Side-chain changes in a minibinder against CcmA

The site on CcmA, a cell shape determination protein from a Halobacteriovoraceae bacterium, consists largely of two β-strands and the loop between them. A binder must satisfy their backbone hydrogen-bonding groups while accommodating a mixture of hydrophobic, polar and charged side chains. All structures and effects described here come from a prediction model, and real binding may differ.

Target sequence: MKESDFKSLNFTLLGKNSEYEGDLRISGDTVVNCRVKGTLTILDGAKLTLEREAFVEGSIYCQDIEIFGEVKGSISASGSMTVRASGRVSGIINAQNLSVYPGALLNIEGKAQDQTVS

Starting binder, 84 residues: SKKRKKIFEEKKILKFGKATIEVDVERYVDEDGDHSVPLNFEIKDDNGDIDYVELNFDKDDPDILNIIIHSKGKEYVYPINLKQ

The two are predicted to dock like this:
Amino acid sequence: MKESDFKSLNFTLLGKNSEYEGDLRISGDTVVNCRVKGTLTILDGAKLTLEREAFVEGSIYCQDIEIFGEVKGSISASGSMTVRASGRVSGIINAQNLSVYPGALLNIEGKAQDQTVS
Amino acid sequence: SKKRKKIFEEKKILKFGKATIEVDVERYVDEDGDHSVPLNFEIKDDNGDIDYVELNFDKDDPDILNIIIHSKGKEYVYPINLKQ
Repeated sequence: MKESDFKSLNFTLLGKNSEYEGDLRISGDTVVNCRVKGTLTILDGAKLTLEREAFVEGSIYCQDIEIFGEVKGSISASGSMTVRASGRVSGIINAQNLSVYPGALLNIEGKAQDQTVS
Repeated sequence: SKKRKKIFEEKKILKFGKATIEVDVERYVDEDGDHSVPLNFEIKDDNGDIDYVELNFDKDDPDILNIIIHSKGKEYVYPINLKQ
């Protein structure tokens, strides 16, 4: 069993009714369902999911992100960004691909200069 | 933050079946010549006419913002020319 296989099994849940502030660097697939203020960085190309009660104010760095909650600030996603029906996103967005579901509200400034054709 | 000038603005309502897509797009250039594209975007779809919408800048013409409606396994492309 490779060291990288062990790291790919990492999972983090930031649950309801919590509040985090600062520079969070998280390895593995991550689910946020609480308030985060500052910088959220997801390592190793893992997926970030912001659940319905998530509120992130600041900067997000990740590969793939799926948003059911709210973001104010910036998102730099090296892969895909999906905003689901309950999602609310405002700020500066840099993503390879942006998918938006009915019900989502986006007030963004786009920086997706190179696109991947799906 | 740098001073910037608005060089494009369009408000567009796209109708797709009974659904509507409201797009408010602007384009700015700053003092260094860098461009930015503020976007307000909302899909109103009570009847499930739209599965999701994909947004990207056209790979052949970066002045074109593509709005790609995905519905029932088909794609419908609505380009916005940001140069006008």

Binder strand 3 initially pairs with the target through backbone hydrogen bonds from V37, L39, F41 and I43 to G110, I108, L106 and G103, respectively. On strand 4, V53 and L55 pair with target V100 and L98. Mutations are all in the binder, and every residue numbered above 84 belongs to the target. Each variant is compared with the parent sequence, the best design up to that point.

The first variant, R4T, replaces a strand 1 arginine that forms a salt bridge with target E109. Predicted affinity is lower. Threonine makes no steady target contact, presumably lacking both the reach and the charge to engage the glutamate.

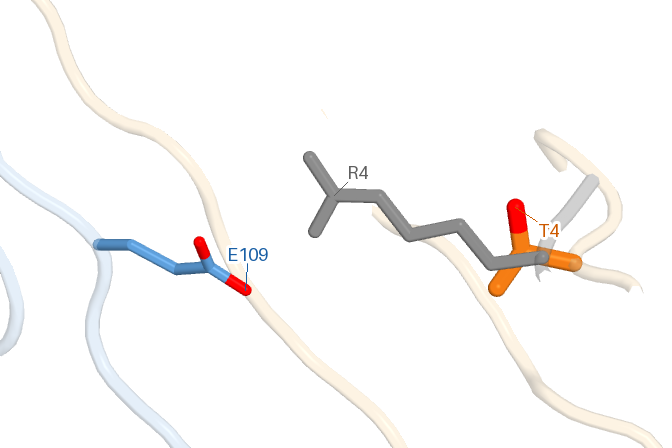
R4T and target E109, with the old side chain in gray, the new one in orange and target residues in blue. These views use one predicted model apiece and draw its polar contacts as dashes; the text counts only contacts that most of the models share.

E42Q alters a strand 3 glutamate lying against target L105. Predicted binding is stronger, and the variant becomes the parent sequence. Glutamine keeps the contact, and a neutral amide may be easier than a carboxylate to hold beside a hydrophobic side chain.

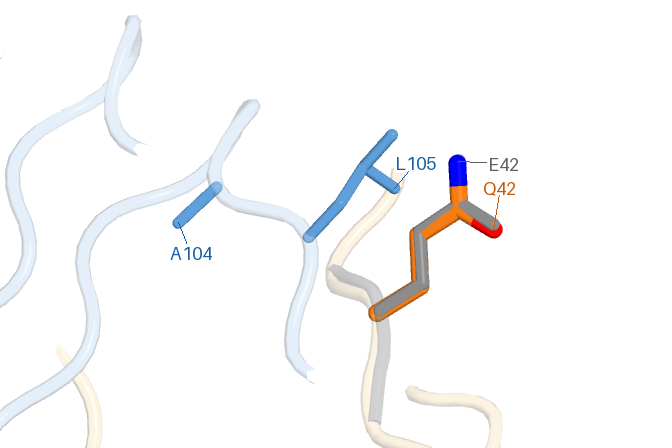
E42Q beside target A104 and L105.

E9K reverses a charge on strand 1, at a position with no persistent target contact. Predicted affinity is essentially unchanged. Lysine also stays clear of the target, which probably explains the tolerance.

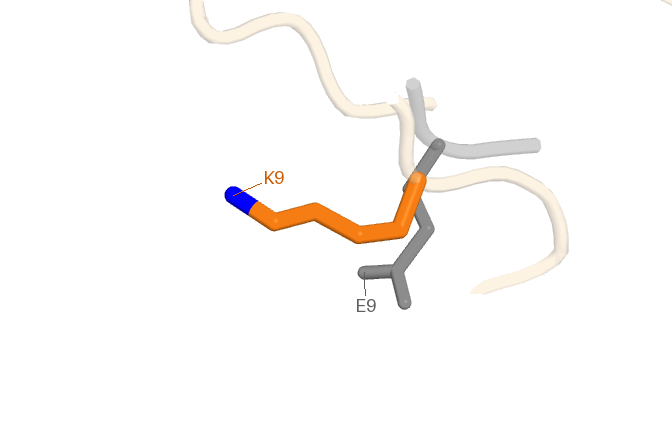
E9K, with no target residue near enough to draw.

V53F/K59S changes the valine paired with target V100 and a loop lysine that lies off the interface. The predicted effect is strongly negative. F53 keeps the backbone bond and rests against V100, but binder F41 and I43 both lose their contact with that residue; S59 makes no steady contact. The ring may crowd out its neighbors, although the two mutations are not separated here.

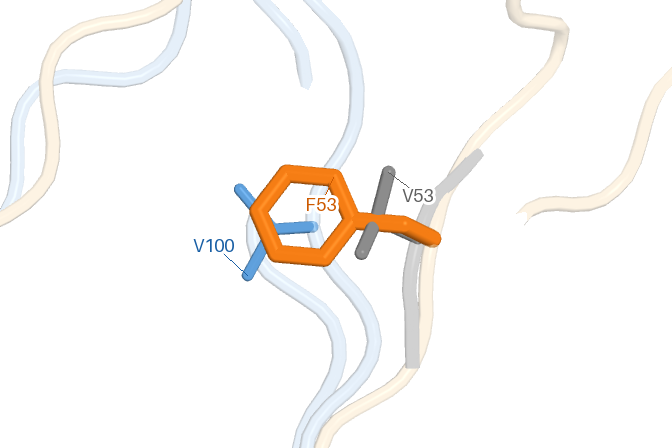
V53F next to target V100.

L39Q replaces a strand 3 leucine that meets target I108 through both backbone and side chain. Predicted binding is much weaker. Glutamine retains only the backbone bond, the binder shifts, and R4 and S36 lose hold of target E109. Hydrophobic packing on I108 appears to steady this end of the interface.

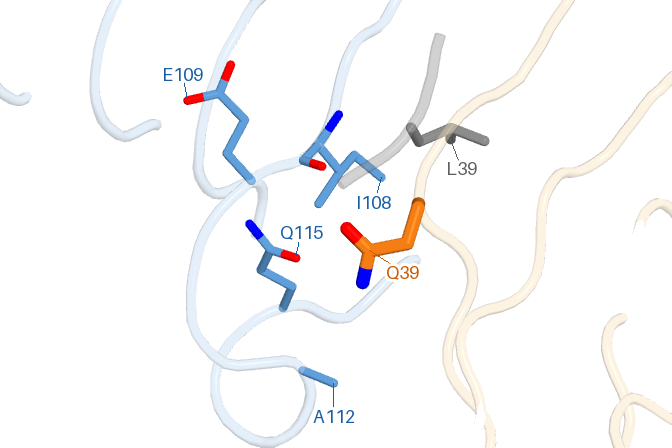
L39Q with target I108, E109, A112 and Q115.

K59N changes the loop lysine alone, a residue with no lasting target contact. The predicted effect is negligible, and asparagine likewise stays off the target. This tolerance suggests that V53F caused the earlier loss, though serine and asparagine need not behave alike.

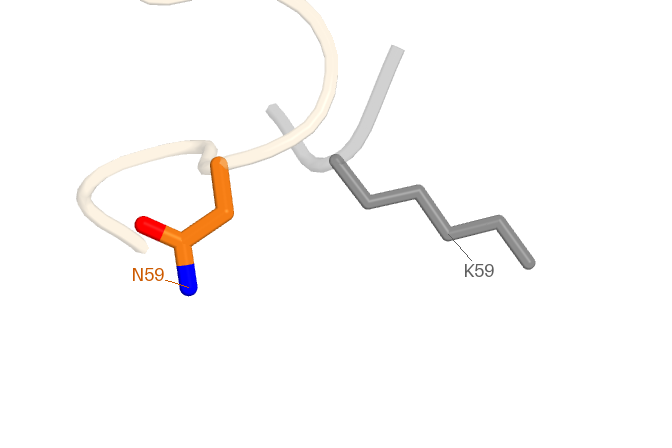
K59N, with no target residue within drawing range.

I50Q alters a loop isoleucine that only grazes target P102. Predicted affinity is far lower. Glutamine makes no steady contact, and binder D46 replaces D45 against P102. The isoleucine may help shape the loop that receives the proline.

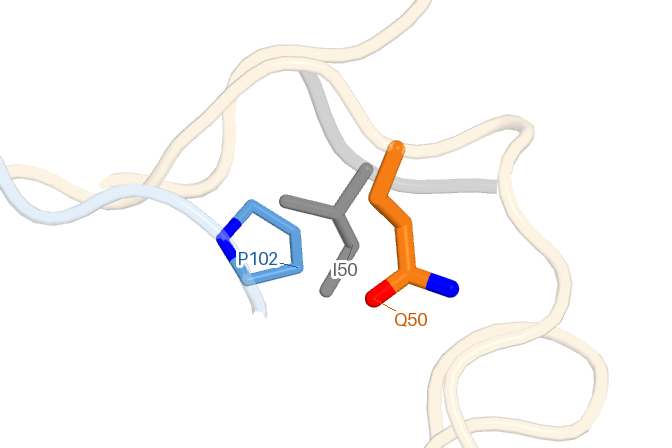
I50Q near target P102.

I50T puts a smaller, β-branched residue in place of that same isoleucine at the edge of target P102. Predicted binding is much weaker. Threonine still brushes the proline, and binder F41 gains packing on target L106, so the contacts do not explain the loss. Polarity, shared by glutamine and threonine, is a plausible cause.

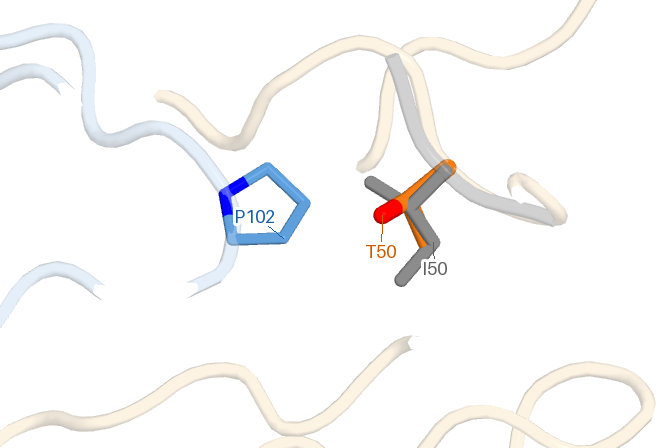
I50T near target P102.

I13G/S36A removes a strand 1 side chain with no steady target contact, along with a strand 3 hydroxyl that hydrogen-bonds to target E109. The predicted effect is positive, and both mutations enter the parent sequence. Alanine still lies against E109, while glycine stays away from the target. The serine hydrogen bond seems dispensable, but the contacts offer no reason for the gain, and neither mutation can be credited alone.

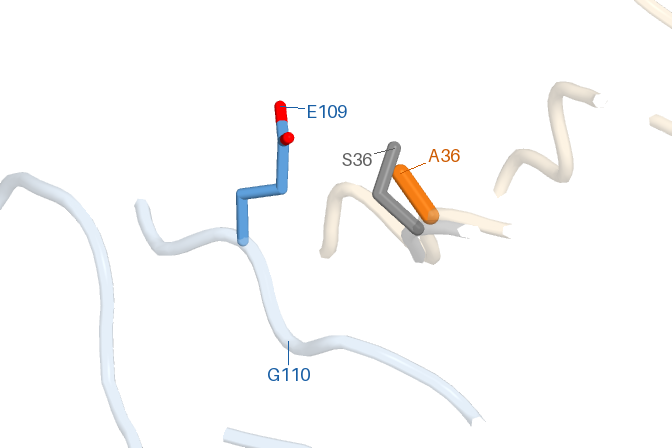
S36A beside target E109 and G110.

V37I/L39N changes the strand 3 residues paired with target G110 and I108. Predicted affinity is lower. Both pairings disappear as the binder moves: N39 hydrogen-bonds to target N107, binder P38 and N40 form new backbone bonds around L106 and N107, and I37 just reaches Q115. Contacts with E109 are lost. The strand appears to slip out of register, plausibly because position 39 again lacks a hydrophobic side chain.

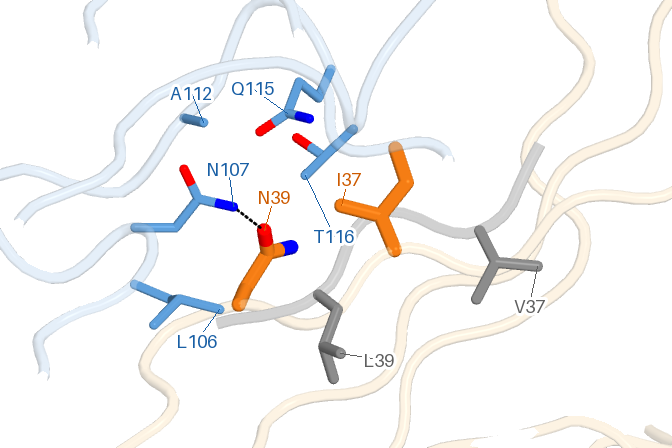
V37I/L39N with target L106, N107, A112, Q115 and T116, the old binder overlaid on the new pose.

R4A/V53T replaces the arginine bridging to target E109 and the valine paired with target V100. The predicted effect is negative and large. T53 keeps its pairing and adds a hydrogen bond to the V100 backbone, while A4 only skims target A112. The binder shifts, losing its E109 contacts, and V37 rests on G110 without the backbone bond. The missing salt bridge probably contributes, as in R4T, and a hydroxyl near hydrophobic V100 may add to the cost.

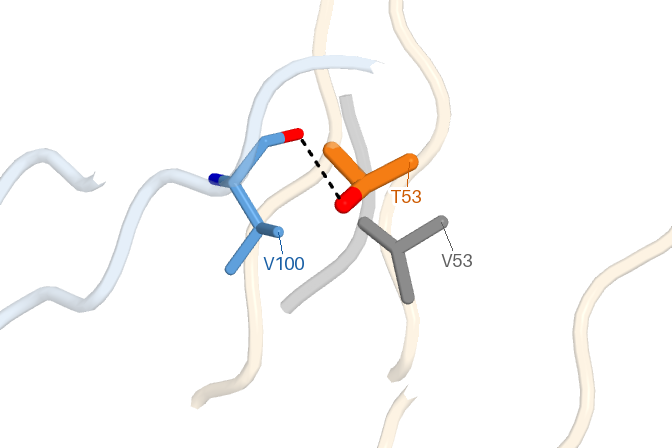
V53T next to target V100.

V37I, now alone, adds one carbon to the valine paired with target G110. Predicted binding is about the same. The backbone bond persists, which points to L39N as the likely source of the disruption in V37I/L39N.

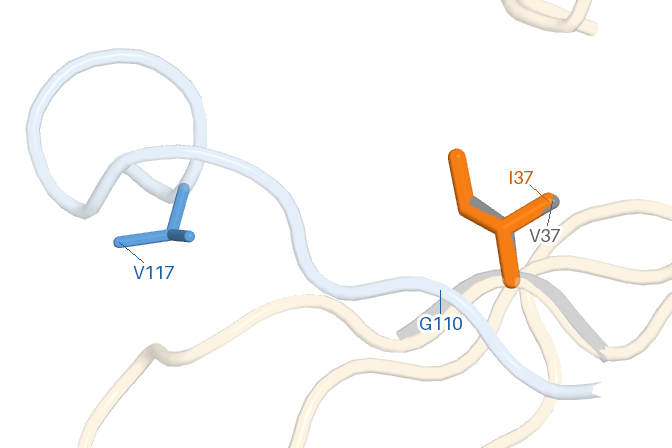
V37I with target G110 and V117.

V37L/F57K changes that valine together with a strand 4 phenylalanine resting on target A112. Predicted binding is weaker. In an altered pose, L37 leaves G110 for target I92, I93 and I108, and K57 has no steady contact. Binder Y28, P38 and F41 gain contacts with N94, L98 and L106, but those with E109 vanish. Losing β-branching at 37, losing the ring at 57, or both could be responsible.

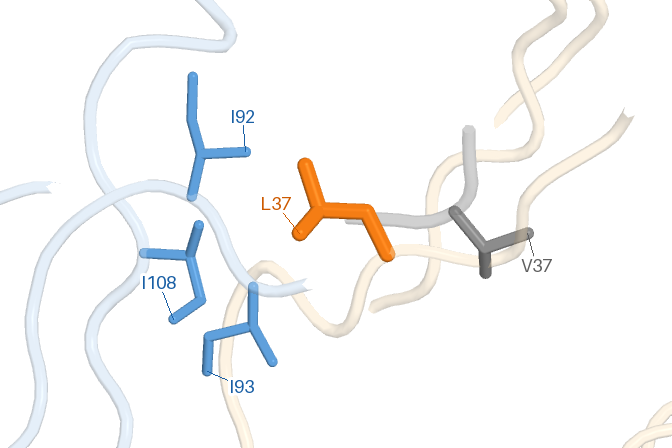
V37L with target I92, I93 and I108, the old binder overlaid on the new pose.

D45V replaces a loop aspartate lying against target P102. Predicted affinity is much lower, and the model finds no reliable placement for the binder, so new contacts cannot be assigned. Aspartate often stabilizes turns by hydrogen-bonding to nearby backbone, a role that valine could not fill.

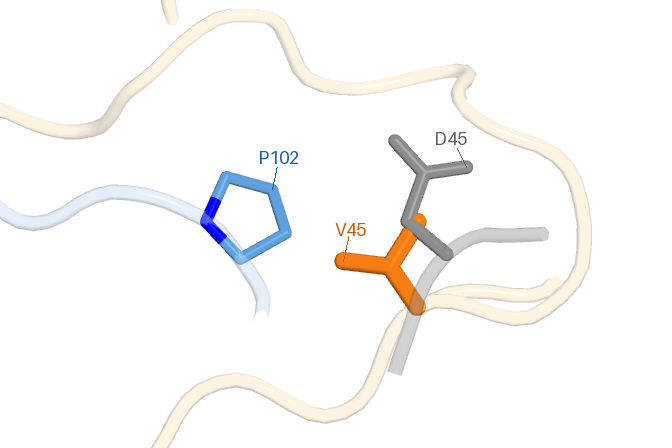
D45V near target P102.

D51H alters an aspartate at the start of strand 4 that lightly touches target Y101 and P102. The predicted effect is strongly negative, with the binding pose left uncertain. Such slight contacts hardly account for this; the aspartate's charge or small size may matter to the adjoining loop.

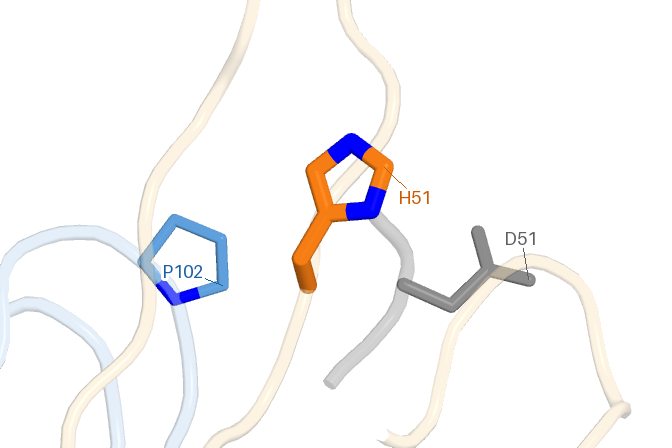
D51H near target P102, the variant overlaid on the parent's pose.

N40E introduces a charge on strand 3, where asparagine lies against target N107. Predicted affinity is higher, and the mutation joins the parent sequence. Glutamate keeps the contact without a new hydrogen bond or salt bridge. It may help by suiting a β-strand better than asparagine does.

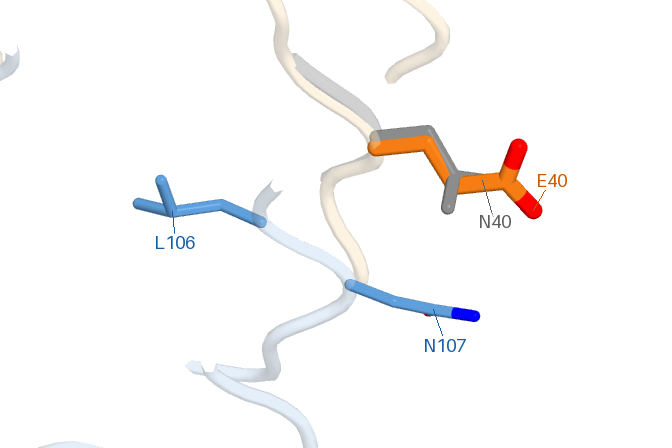
N40E beside target L106 and N107.

I50V shortens the loop isoleucine bordering target P102. The predicted effect is neutral. Valine sits against the proline, and since it is nearly the same shape as threonine, the comparison with I50T suggests that this position needs a nonpolar side chain.

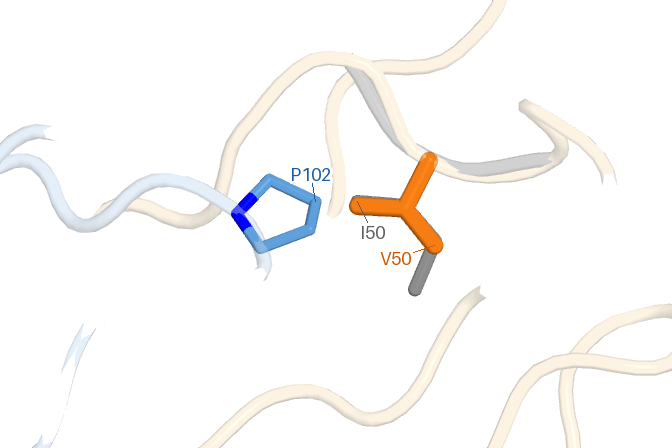
I50V near target P102.

V37R places a long, charged side chain at the position paired with target G110. Predicted binding is far weaker. Arginine lies against target K111, the binder moves, and the G110 bond and E109 contacts are lost. Repulsion from the lysine may contribute, and only the β-branched valine and isoleucine have been seen to support this pairing.

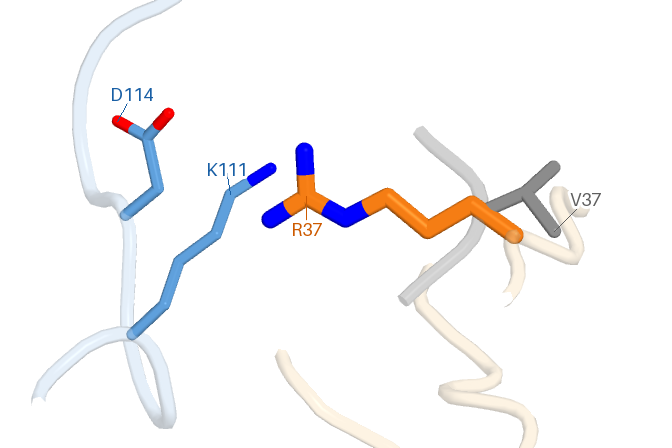
V37R with target K111 and D114, the old binder overlaid on the new pose.

P62L replaces a loop proline in marginal contact with target A112 and Q113. Predicted affinity hardly changes, and the parent sequence is retained. Leucine covers target G110, K111 and A112 in a shifted pose. Binder F41 gains contact with L106, E54 hydrogen-bonds to N97, and L55 packs on V100 instead of L98. The rearrangement may offset whatever the added contacts provide.

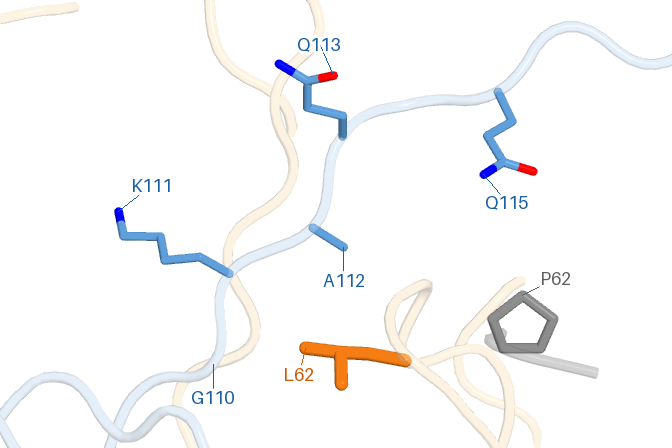
P62L with target G110, K111, A112, Q113 and Q115.

The best design overall carries I13G/S36A/N40E/E42Q. Its predicted binding is much stronger than that of the starting binder, and its interface is modelled with confidence.

Final binder: SKKRKKIFEEKKGLKFGKATIEVDVERYVDEDGDHAVPLEFQIKDDNGDIDYVELNFDKDDPDILNIIIHSKGKEYVYPINLKQ

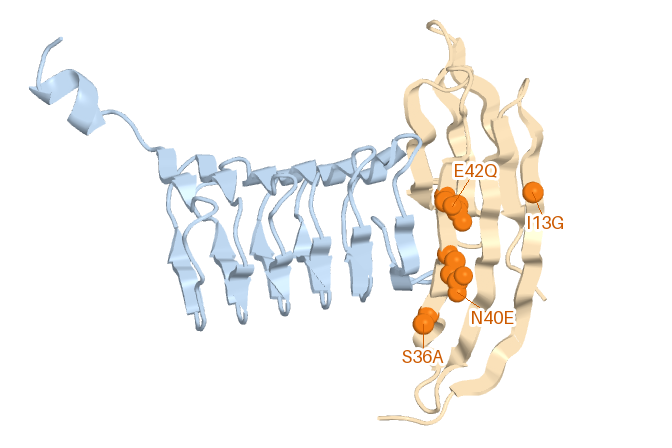
The final complex, with the target in pale blue, the binder in pale orange and side chains that differ from the start as orange spheres.

The predictions favor a binder that keeps both strands in register, pairing through positions 37, 39, 41, 43, 53 and 55. They favor leucine at 39 against target I108, valine or isoleucine at 37, and valine at 53, which leaves room for F41 and I43 on target V100. Y52, L55 and F57 supply further packing in the modelled complex. Arginine at 4 is preferred opposite target E109, glutamate at 40 beside N107, and glutamine at 42 beside L105; alanine at 36 and glycine at 13 are supported only as a pair. Near target P102, the predictions favor keeping D45 and D51, with isoleucine or valine at 50. They argue against polar residues at 39 or 50, arginine at 37 and, less certainly, a bulky or polar residue at 53. New contacts gained at the expense of the original pairing or the E109 salt bridge bring no predicted benefit.